User: The target is a Verrucomicrobiota protein, the ECF-subfamily sigma-24 subunit of RNA polymerase, or possibly one domain of it. What is its binding site like?

Target: MQTALFPSSTLAEFYRFALLLTGNAKSAEEVMAETLTEVESQLSQFRNATSRQAWLATHIRERCLENNKSLPPTAPRLLRDDTDSGTSPEVLQIEAFLLAQRFHTLPEPERSALALFYLDLFKAEEIAEILKMDMHALSDTLGAARDLLRKALQAMRPETNQTS

Starting binder: MEEESDPEFFPEFLERFFEFIRREYGEEAVREYREALEDIARRHPGLDEEDVYFLFILHLFRRHPRVFREFLRDWARGR

Backbone model:
């Protein structure tokens, strides 16, 4: 049951966050249910919606990381919003590579940072607070994630030409 | 094995994306995607240009996954 604390679109994004971090729909659902129950019991602590959303992101992440000690993340299936019957195997491989294969191998904090930016709910400063790091460390973390994406994209091309 | 840094990669990658959009979807679509890129920059004024480009790629993947998959297929072919 969704709480009345958040718009339903926001709850869907937090579910996607949990799904990205755990790679498992059952685990994501359990994390969401437990965290939403906890946020209801602590309503008097929040000053505004932003602090509630940041609190939720922090605690979802913590539960996901704990879950992952027992159930290592697997490749999530996130892209079912508009179904493409007839999607070619090459497109599926690229999608699986970028979202599933590489994402679940990212170390912390890069994995969480990428997932939080993917949600597009938070400014960079808020993401730094959620991850308990300063902006310099966040920039370094984002750069590391960016480098991994660059390498993954380069690996998809048979020839990355810099002609001599 | 240590890859030389490639500061041109994301600018060039995105230029190919915009050329793909122009070719397949026309100039108005290019303008719309450029506006989205600029909106990301405005929402994250503390991030440098490479980080903004990276966030734009995440935006494409999240908000325009079919279009972005079409581009990646074209791009992966080495065209």
């Amino acid at each position: 049951m969704q709480t009345a604390l958040f718009p339903s679109s926001t709850l869907a994004e937090f579910y996607r966050f949990a799904l990205l971090l755990t790679g498992n729909a059952k685990s994501a659902e359990e994390v969401m249910a437990e965290t939403l129950t906890e946020v209801e019991s602590q309503l008097s602590q929040f000053r505004n919606a932003t602090s509630r959303q940041a609190w939720l992101a922090t605690h979802i992440r913590e539960r996901c990381l704990e879950n992952n000690k027992s159930l290592p993340p697997t490749a999530p299936r996130l892209l079912r919003d508009d179904t493409d019957s007839g999607t070619s195997p090459e497109v599926l491989q690229i999608e699986a590579f970028l979202l599933a294969q590489r994402f679940h191998t990212l170390p912390e904090p890069e994995r969480s940072a990428l997932a939080l930016f993917y949600l597009d709910l938070f400014k960079a400063e808020e993401i730094a607070e959620i991850l308990k790091m300063d902006m310099h460390a966040l920039s370094d973390t984002l750069g590391a994630a960016r480098d991994l994406l660059r390498k993954a994209l380069q690996a998809m091309r048979p020839e990355t030409n810099q002609t001599s | 094995m240590e890859e030389e840094s490639d500061p041109e990669f994301f600018p060039e990658f995105l230029e190919r994306f915009f050329e793909f959009i122009r070719r397949e979807y026309g100039e108005e679509a290019v303008r719309e995607y450029r506006e989205a890129l600029e909106d990301i920059a405005r929402r994250h004024p503390g991030l440098d240009e490479e980080d903004v480009y990276f966030l734009f790629i995440l935006h494409l993947f999240r908000r325009h996954p079919r279009v972005f998959r079409e581009f990646l297929r074209d791009w992966a072919r080495g065209r």

Reply: The site is mostly helical. The target offers hydrophobic side chains, including L114, F117, Y118, L142, L149 and L153, among charged ones such as E13, D120, R146 and R150. All structures and outcomes here come from a structural model, so they are plausible predictions that no measurement has verified.

User: The starting binder is the running best for the first step. Which binds more tightly, it or the D51Y+L55A+F61M+R62Y variant?

Reply: The running best, by a wide predicted margin. In the binder's third helix, D51 forms a salt bridge with target R146, and R62 forms one with target E13 while hydrogen-bonding to the backbone of Y118 and L119. The tyrosines make other contacts but cannot replace those charge pairs, which may explain the loss. Binder A55 still meets target F117, M61 has no lasting contact, and the binder shifts position.

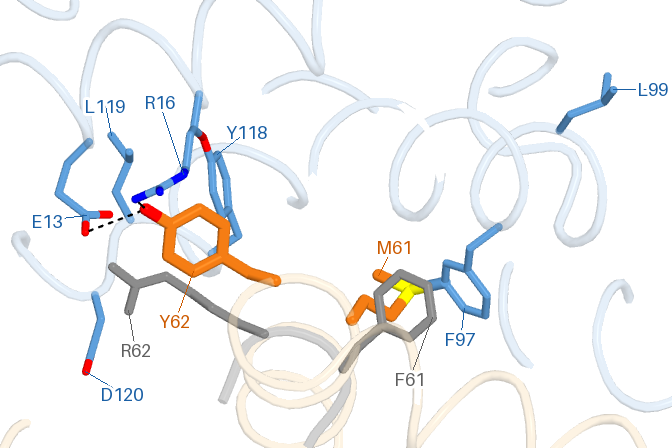
Binder swaps R62Y+F61M near target E13, R16 and Y118, with old side chains in gray, new ones in orange and target residues in blue. Only one of the repeated predictions is pictured each time, with dashes for its possible hydrogen bonds; only those that persist from model to model count as bonds in the text.

User: What is your best estimate for F10M+R73H+A76M: does it strengthen, weaken or preserve binding?

Reply: It weakens binding, by this estimate. F10, in the binder's first helix, lies against target R146, L149 and R150, whereas methionine keeps only R146. A broad ring probably covers the leucine and the arginines' hydrocarbon stems better. Binder position 73 stays clear of the target, and M76 rests on target M156.

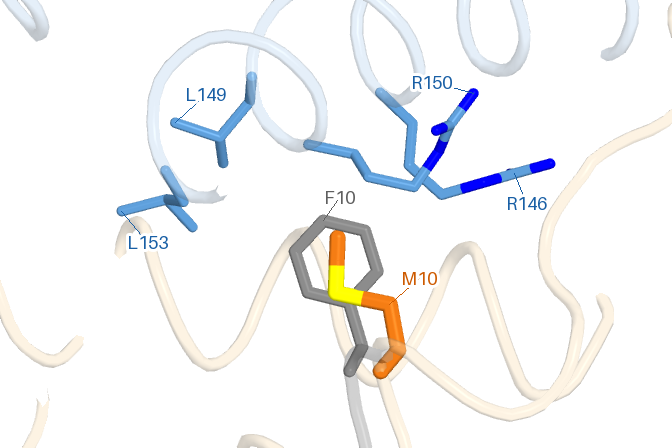
Binder swap F10M beside target R146, L149, R150 and L153.

User: Does the F13V+R43H+E50W+R62L variant hold on to the target more tightly?

Reply: Seemingly not; its predicted grip loosens greatly. The model cannot place it reliably, so only the old contacts offer clues. Binder R43, E50 and R62 pair with target D120, R146 and E13 respectively, and their replacements are largely uncharged. Valine also offers less surface where binder F13 meets target L153.

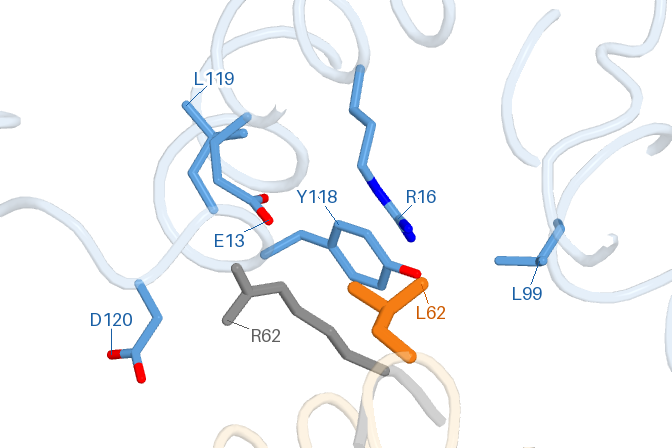
Binder swap R62L, overlaid on the running best's pose, near target E13, Y118 and L119.

User: Suppose L58V+R62A+L72F were introduced. What would happen to binding?

Reply: It would probably weaken sharply, and no dependable bound arrangement emerges. Alanine has neither the charge nor the reach of binder R62. Valine shortens binder L58, which sits against target L114 and F117, while phenylalanine adds bulk where binder L72 meets target M156. Any of these could contribute.

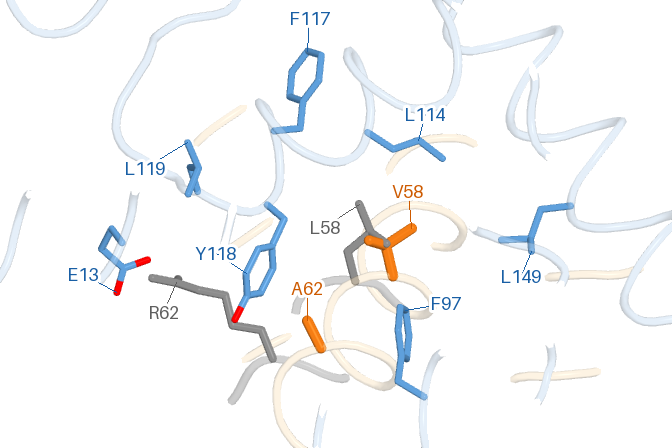
Binder swaps R62A+L58V near target E13, L114, F117 and Y118.

User: Compare F9H+L47I+R62K+R69I with the running best. Which binds more tightly?

Reply: The running best is predicted to, by far, and the variant's position is uncertain. Lysine keeps the charge of binder R62 but lacks arginine's broad hydrogen-bonding head, so charge alone may not suffice. However, the binder's F9 against target R150, L153 and Q154 also changes, as does its loop residue L47 against target A124 and L142. Binder R69 has no stable contact to lose.

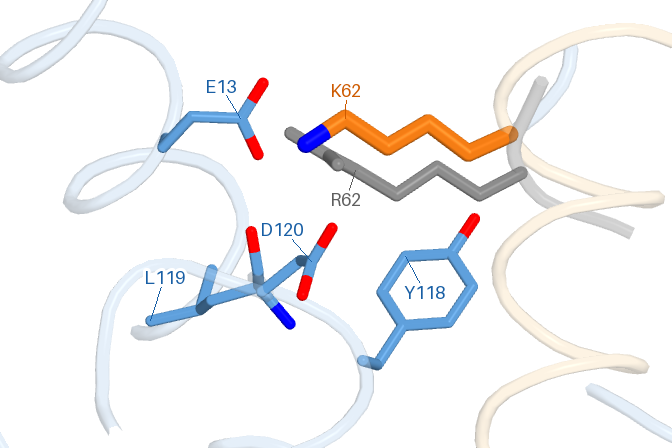
Binder swap R62K, superimposed on the running best's pose, near target E13, Y118 and L119.

User: Would you expect D6Y+L58M+R62M+L72A to strengthen, weaken or preserve binding?

Reply: To weaken it greatly, with no trustworthy placement. Methionine resembles the stem of binder R62 but cannot pair with target E13. Binder L58 becomes more flexible, and A72 offers little to target M156. Binder D6 only grazes the target, so its old contacts explain little.

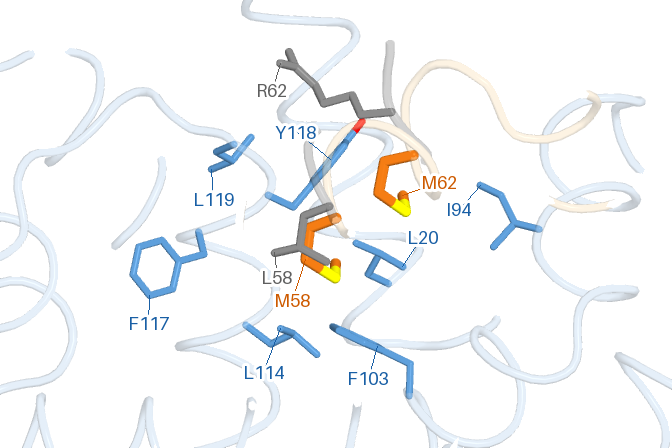
Binder swaps R62M+L58M near target L114, F117, Y118 and L119.

User: Does D51L+F54K+L55F+P65A give a tighter hold?

Reply: Apparently not; the predicted hold is far looser and the docking unresolved. Binder F54 nestles among target L114, L142, A145, R146 and L149. Lysine would put a positive charge into that largely oily pocket, just as D51L removes the salt bridge to target R146. L55F adds bulk beside target F117, while binder P65 has no regular partner.

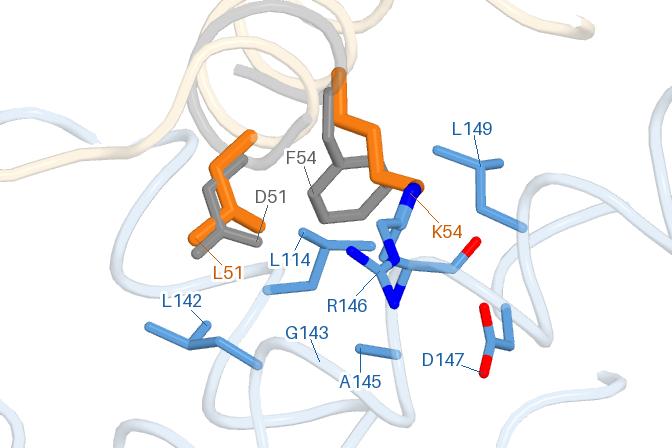
Binder swaps F54K+D51L near target L114, L142, R146 and L149.

User: What would happen if D6E+F10T+R66K were introduced?

Reply: Binding would probably fall steeply, and the model finds no convincing fit. D6E and R66K preserve charge at binder positions with little or no target contact. That makes F10T the likeliest cause, since small, polar threonine can hardly cover target R146, L149 and R150 as the ring does.

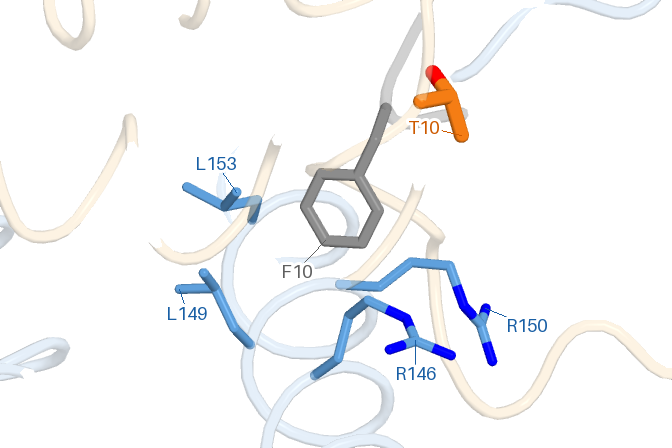
Binder swap F10T, laid over the running best's pose, beside target R146, L149 and R150.

User: Which binds more tightly, F10E+F13V+F54W+R62F or the running best?

Reply: The running best, by a large computed margin, with the variant's placement in doubt. Binder E10 would put a charge beside target L149, V13 offers less to target L153, and W54 may crowd its pocket. Binder F62 cannot form the salt bridge to target E13. These effects cannot be separated.

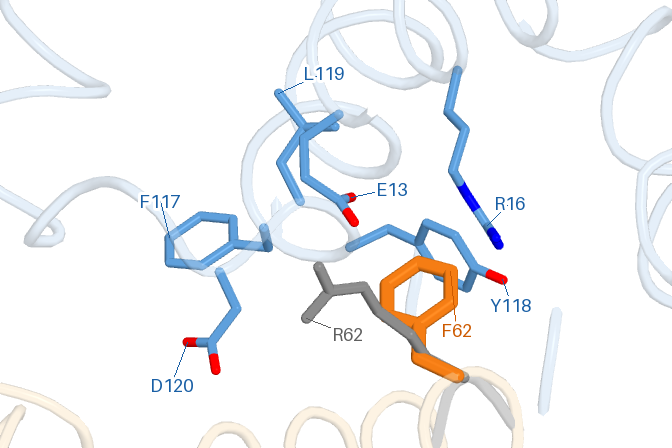
Binder swap R62F, overlaid on the running best's pose, near target E13, R16 and Y118.

User: What is your estimate for L55V+H59R+G78S: stronger, weaker or unchanged binding?

Reply: Stronger, by this estimate, and it becomes the running best. In the binder's third helix, H59 has no consistent contact, but the longer, positive R59 forms a salt bridge with target D120. Binder V55 retains target F117, and S78 in the binder's tail gains a backbone hydrogen bond with target R157. Binder D51 also picks up a hydrogen bond to target S139. The new charge pair plausibly helps, though it is not tested alone.

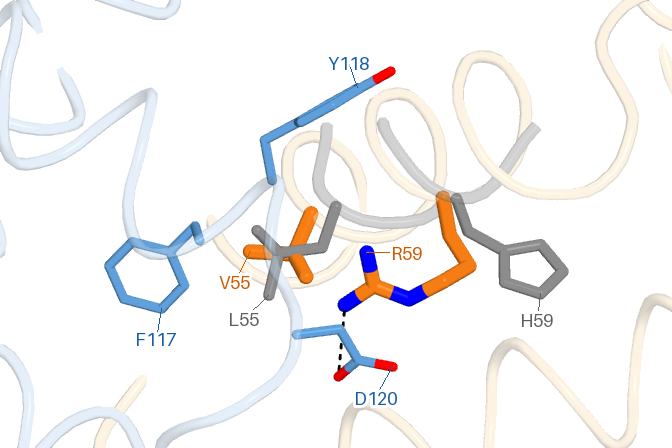
Binder swaps H59R+L55V beside target F117, Y118 and D120.

User: Does adding M1S+E50V+P65R+R69G tighten the grip?

Reply: Seemingly yes, so this is the new running best. Unlike the proline, R65 in the binder's fourth helix engages the target, hydrogen-bonding to T87 and forming a salt bridge with E95. Binder G69 brushes the same region, perhaps making room as binder F61 gains target V91 and I94 and binder L72 gains target E90. Binder V50 still touches target R146 without the salt bridge, so that pairing appears dispensable here. Binder position 1 stays free.

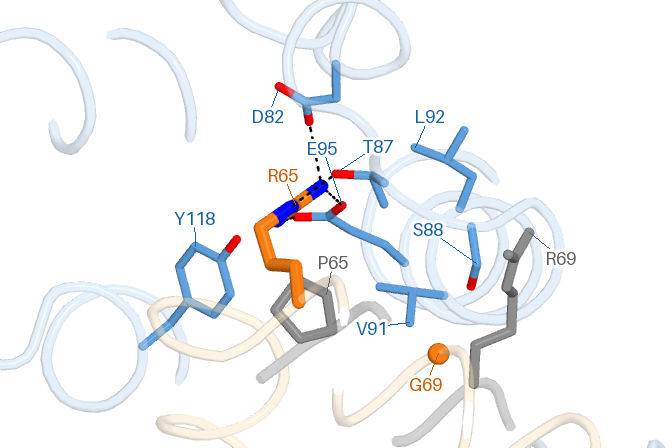
Binder swaps P65R+R69G near target T87, S88, V91 and E95.

User: Suppose E4D+F9Y+G46W came next. How would binding respond?

Reply: It would probably weaken. Binder Y9 keeps target R150 and Q154 but loses L153, perhaps because this spot favors a less polar ring. W46, in a binder loop, gains target A124 and M135, but its neighbor L47 loses target F117 and A124, so the new bulk may displace useful contacts. Binder D4 gives up only a faint touch on target R150.

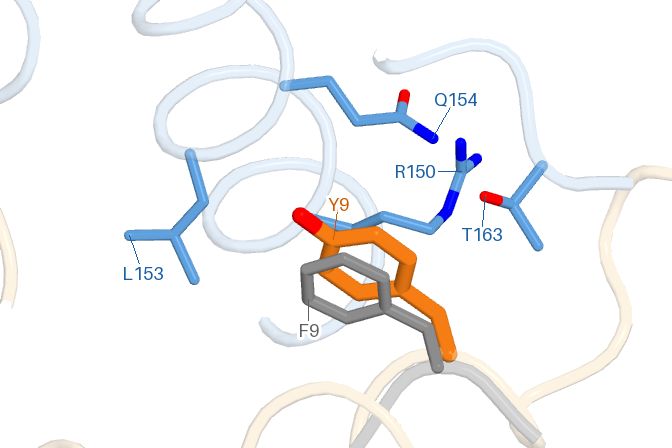
Binder swap F9Y beside target R150, L153 and Q154.

User: Between D51E+V55I+L72M and the running best, which binds more tightly?

Reply: The running best is strongly favored in the prediction, and the variant has no settled position. Binder D51 engages target S139, L142 and R146, a geometry that the longer glutamate might spoil. Binder V55 grows beside target F117, and binder L72 changes shape against target E90, V91 and M156. The old contacts do not reveal why such mild swaps cost so much.

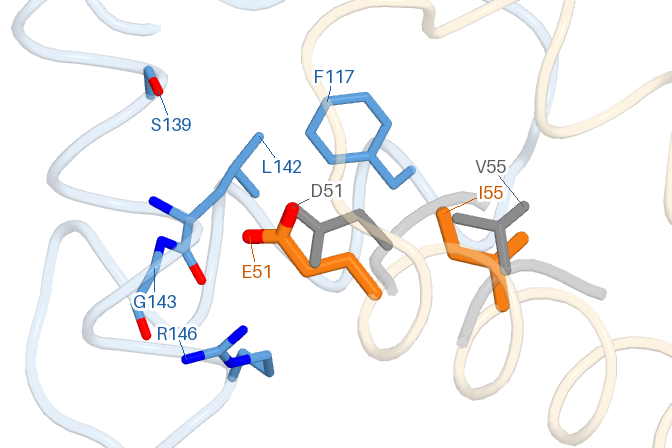
Binder swaps D51E+V55I near target F117, S139, L142 and R146.

User: By your estimate, does F9H+L47R+R62K+R79F strengthen, weaken or preserve binding?

Reply: It weakens binding severely in the model, which cannot dock it with confidence. F9H and R62K again appear together, so their effects remain entangled. L47R also puts a charge where the binder's leucine meets the target's nonpolar F117 and A124. Binder R79 only skims the target.

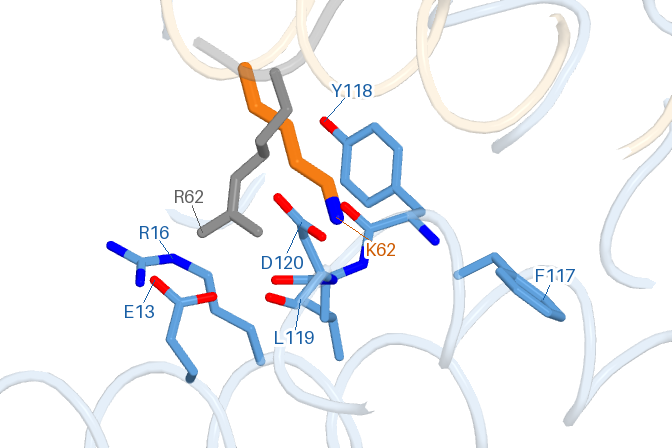
Binder swap R62K, superimposed on the running best's pose, near target E13, R16 and L119.

User: Does the S5Y+F10D+V55L variant hold on more tightly?

Reply: Seemingly not; its predicted grip is much weaker and its placement unreliable. Aspartate at binder position 10 might seem to suit target R146 and R150, but it removes the ring covering their stems and L149. That is the likeliest cost, since V55L restores the starting residue beside target F117 and binder S5 is peripheral.

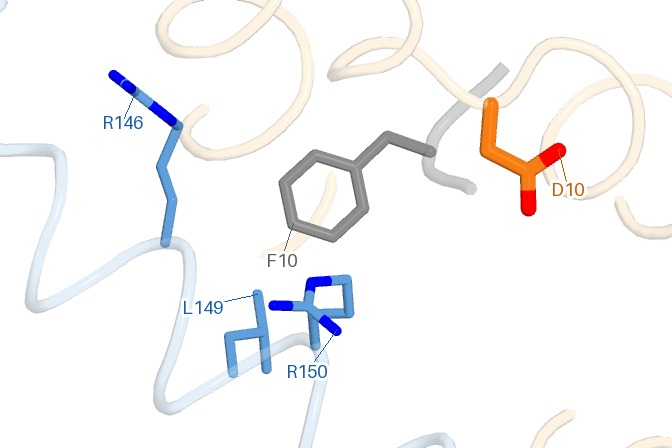
Binder swap F10D, laid over the running best's pose, beside target R146, L149 and R150.

User: If F10W+I57N+R79A were introduced, what would binding do?

Reply: It would probably weaken. Binder W10 keeps target L149 and R150 but trades R146 for L153. Polar N57 loses the binder isoleucine's contact with target L149, and binder F61 also leaves that leucine, so poorer hydrophobic coverage may be responsible. Binder R65 loses its hydrogen bond to target T87, while position 79 remains marginal.

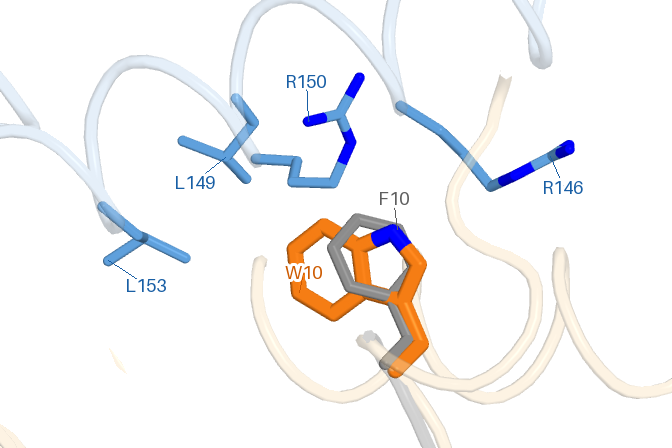
Binder swap F10W beside target R146, L149, R150 and L153.

User: Compare F10Y+V52I+F61I with the running best. Which is the tighter binder?

Reply: The variant is predicted to be, and it becomes the running best. Binder Y10 keeps the ring's contacts with target R146, L149 and R150 and adds hydrogen bonds to the backbone of those arginines, presumably through its hydroxyl. Binder I61 keeps target I94 and exchanges V91 and L149 for E95, while position 52 stays off the interface. The added hydrogen bonds are an appealing explanation, but the swaps share the credit.

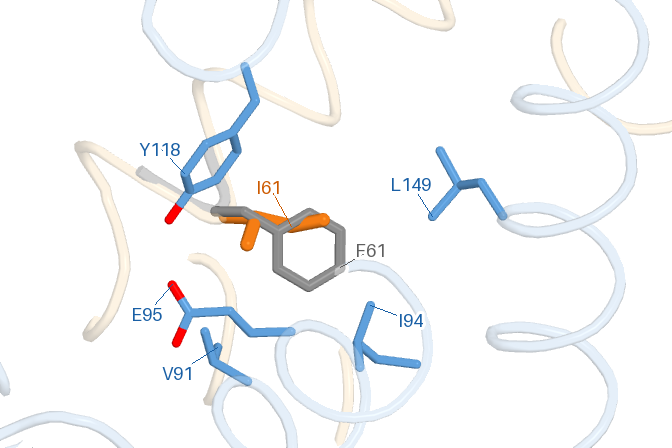
Binder swap F61I near target V91, I94, E95 and L149.

User: What is your best estimate of how D51E+R65H+R66Q+W75L affects binding?

Reply: It weakens binding greatly, by this estimate, leaving no credible bound arrangement. D51E again lengthens the side chain serving target S139 and R146. Histidine at binder position 65 is shorter and mostly neutral, a poor partner for target E95. Leucine offers less surface than binder W75 against target L153 and R157, while binder R66 hardly reaches the target.

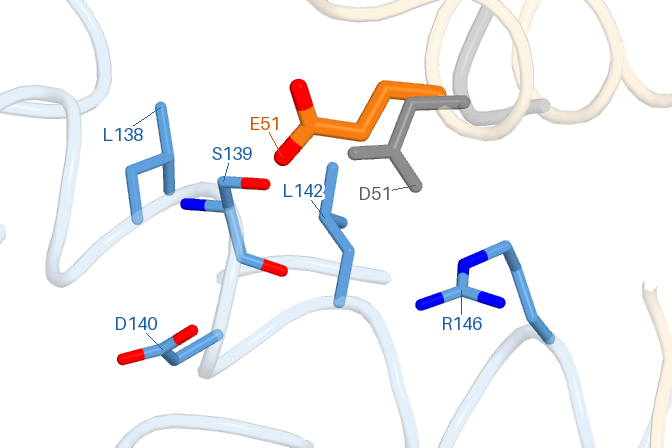
Binder swap D51E, overlaid on the running best's pose, near target S139, L142 and R146.

User: Which design is best overall?

Reply: The one carrying L55V+H59R+G78S, M1S+E50V+P65R+R69G and F10Y+V52I+F61I. Its predicted binding is far better than the starting binder's, and its interface is modelled with confidence.

Final binder: SEEESDPEFYPEFLERFFEFIRREYGEEAVREYREALEDIARRHPGLDEVDIYFVFILRLIRRHRRVFGEFLRDWARSR

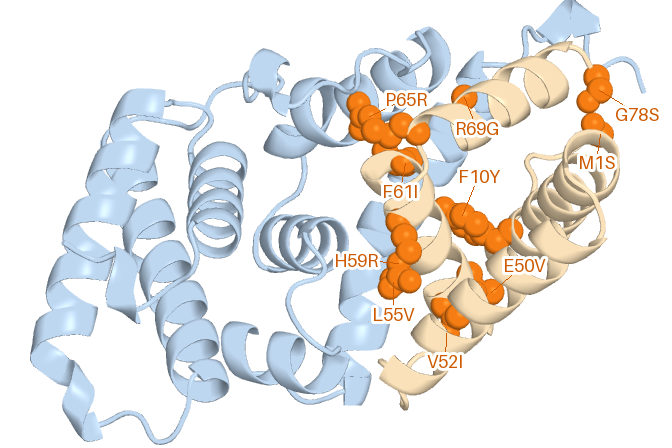
The whole final complex, with the target in pale blue, the binder in pale orange and side chains that differ from the start as orange spheres.

User: So what does this target want from a binder?

Reply: The predictions favor hydrophobic coverage bordered by well-placed charges, though every step combines swaps, so individual preferences are inferences. Binder F9, Y10, F13, F54, I57 and W75 cover the target helix bearing R146, L149 and L153. Position 10 seems to want a phenylalanine-sized ring, with tyrosine adding hydrogen bonds. Nonpolar binder L47, V55 and L58 surround target F117, while I61 and L72 meet target I94 and V91.

Arginines at binder positions 43 and 59 suit target D120, and those at 62 and 65 suit target E13 and E95. Binder D51 suits target S139 and R146. Every variant replacing R62 or D51 has much weaker predicted binding, even with a like-charged substitute.

The predictions argue against disturbing those charge pairs, placing small or acidic residues at binder position 10, or putting charged or polar residues at 47, 54 and 57. They favor keeping the hydrophobic contacts intact while extending the binder's reach to nearby acidic side chains and backbone groups on the target.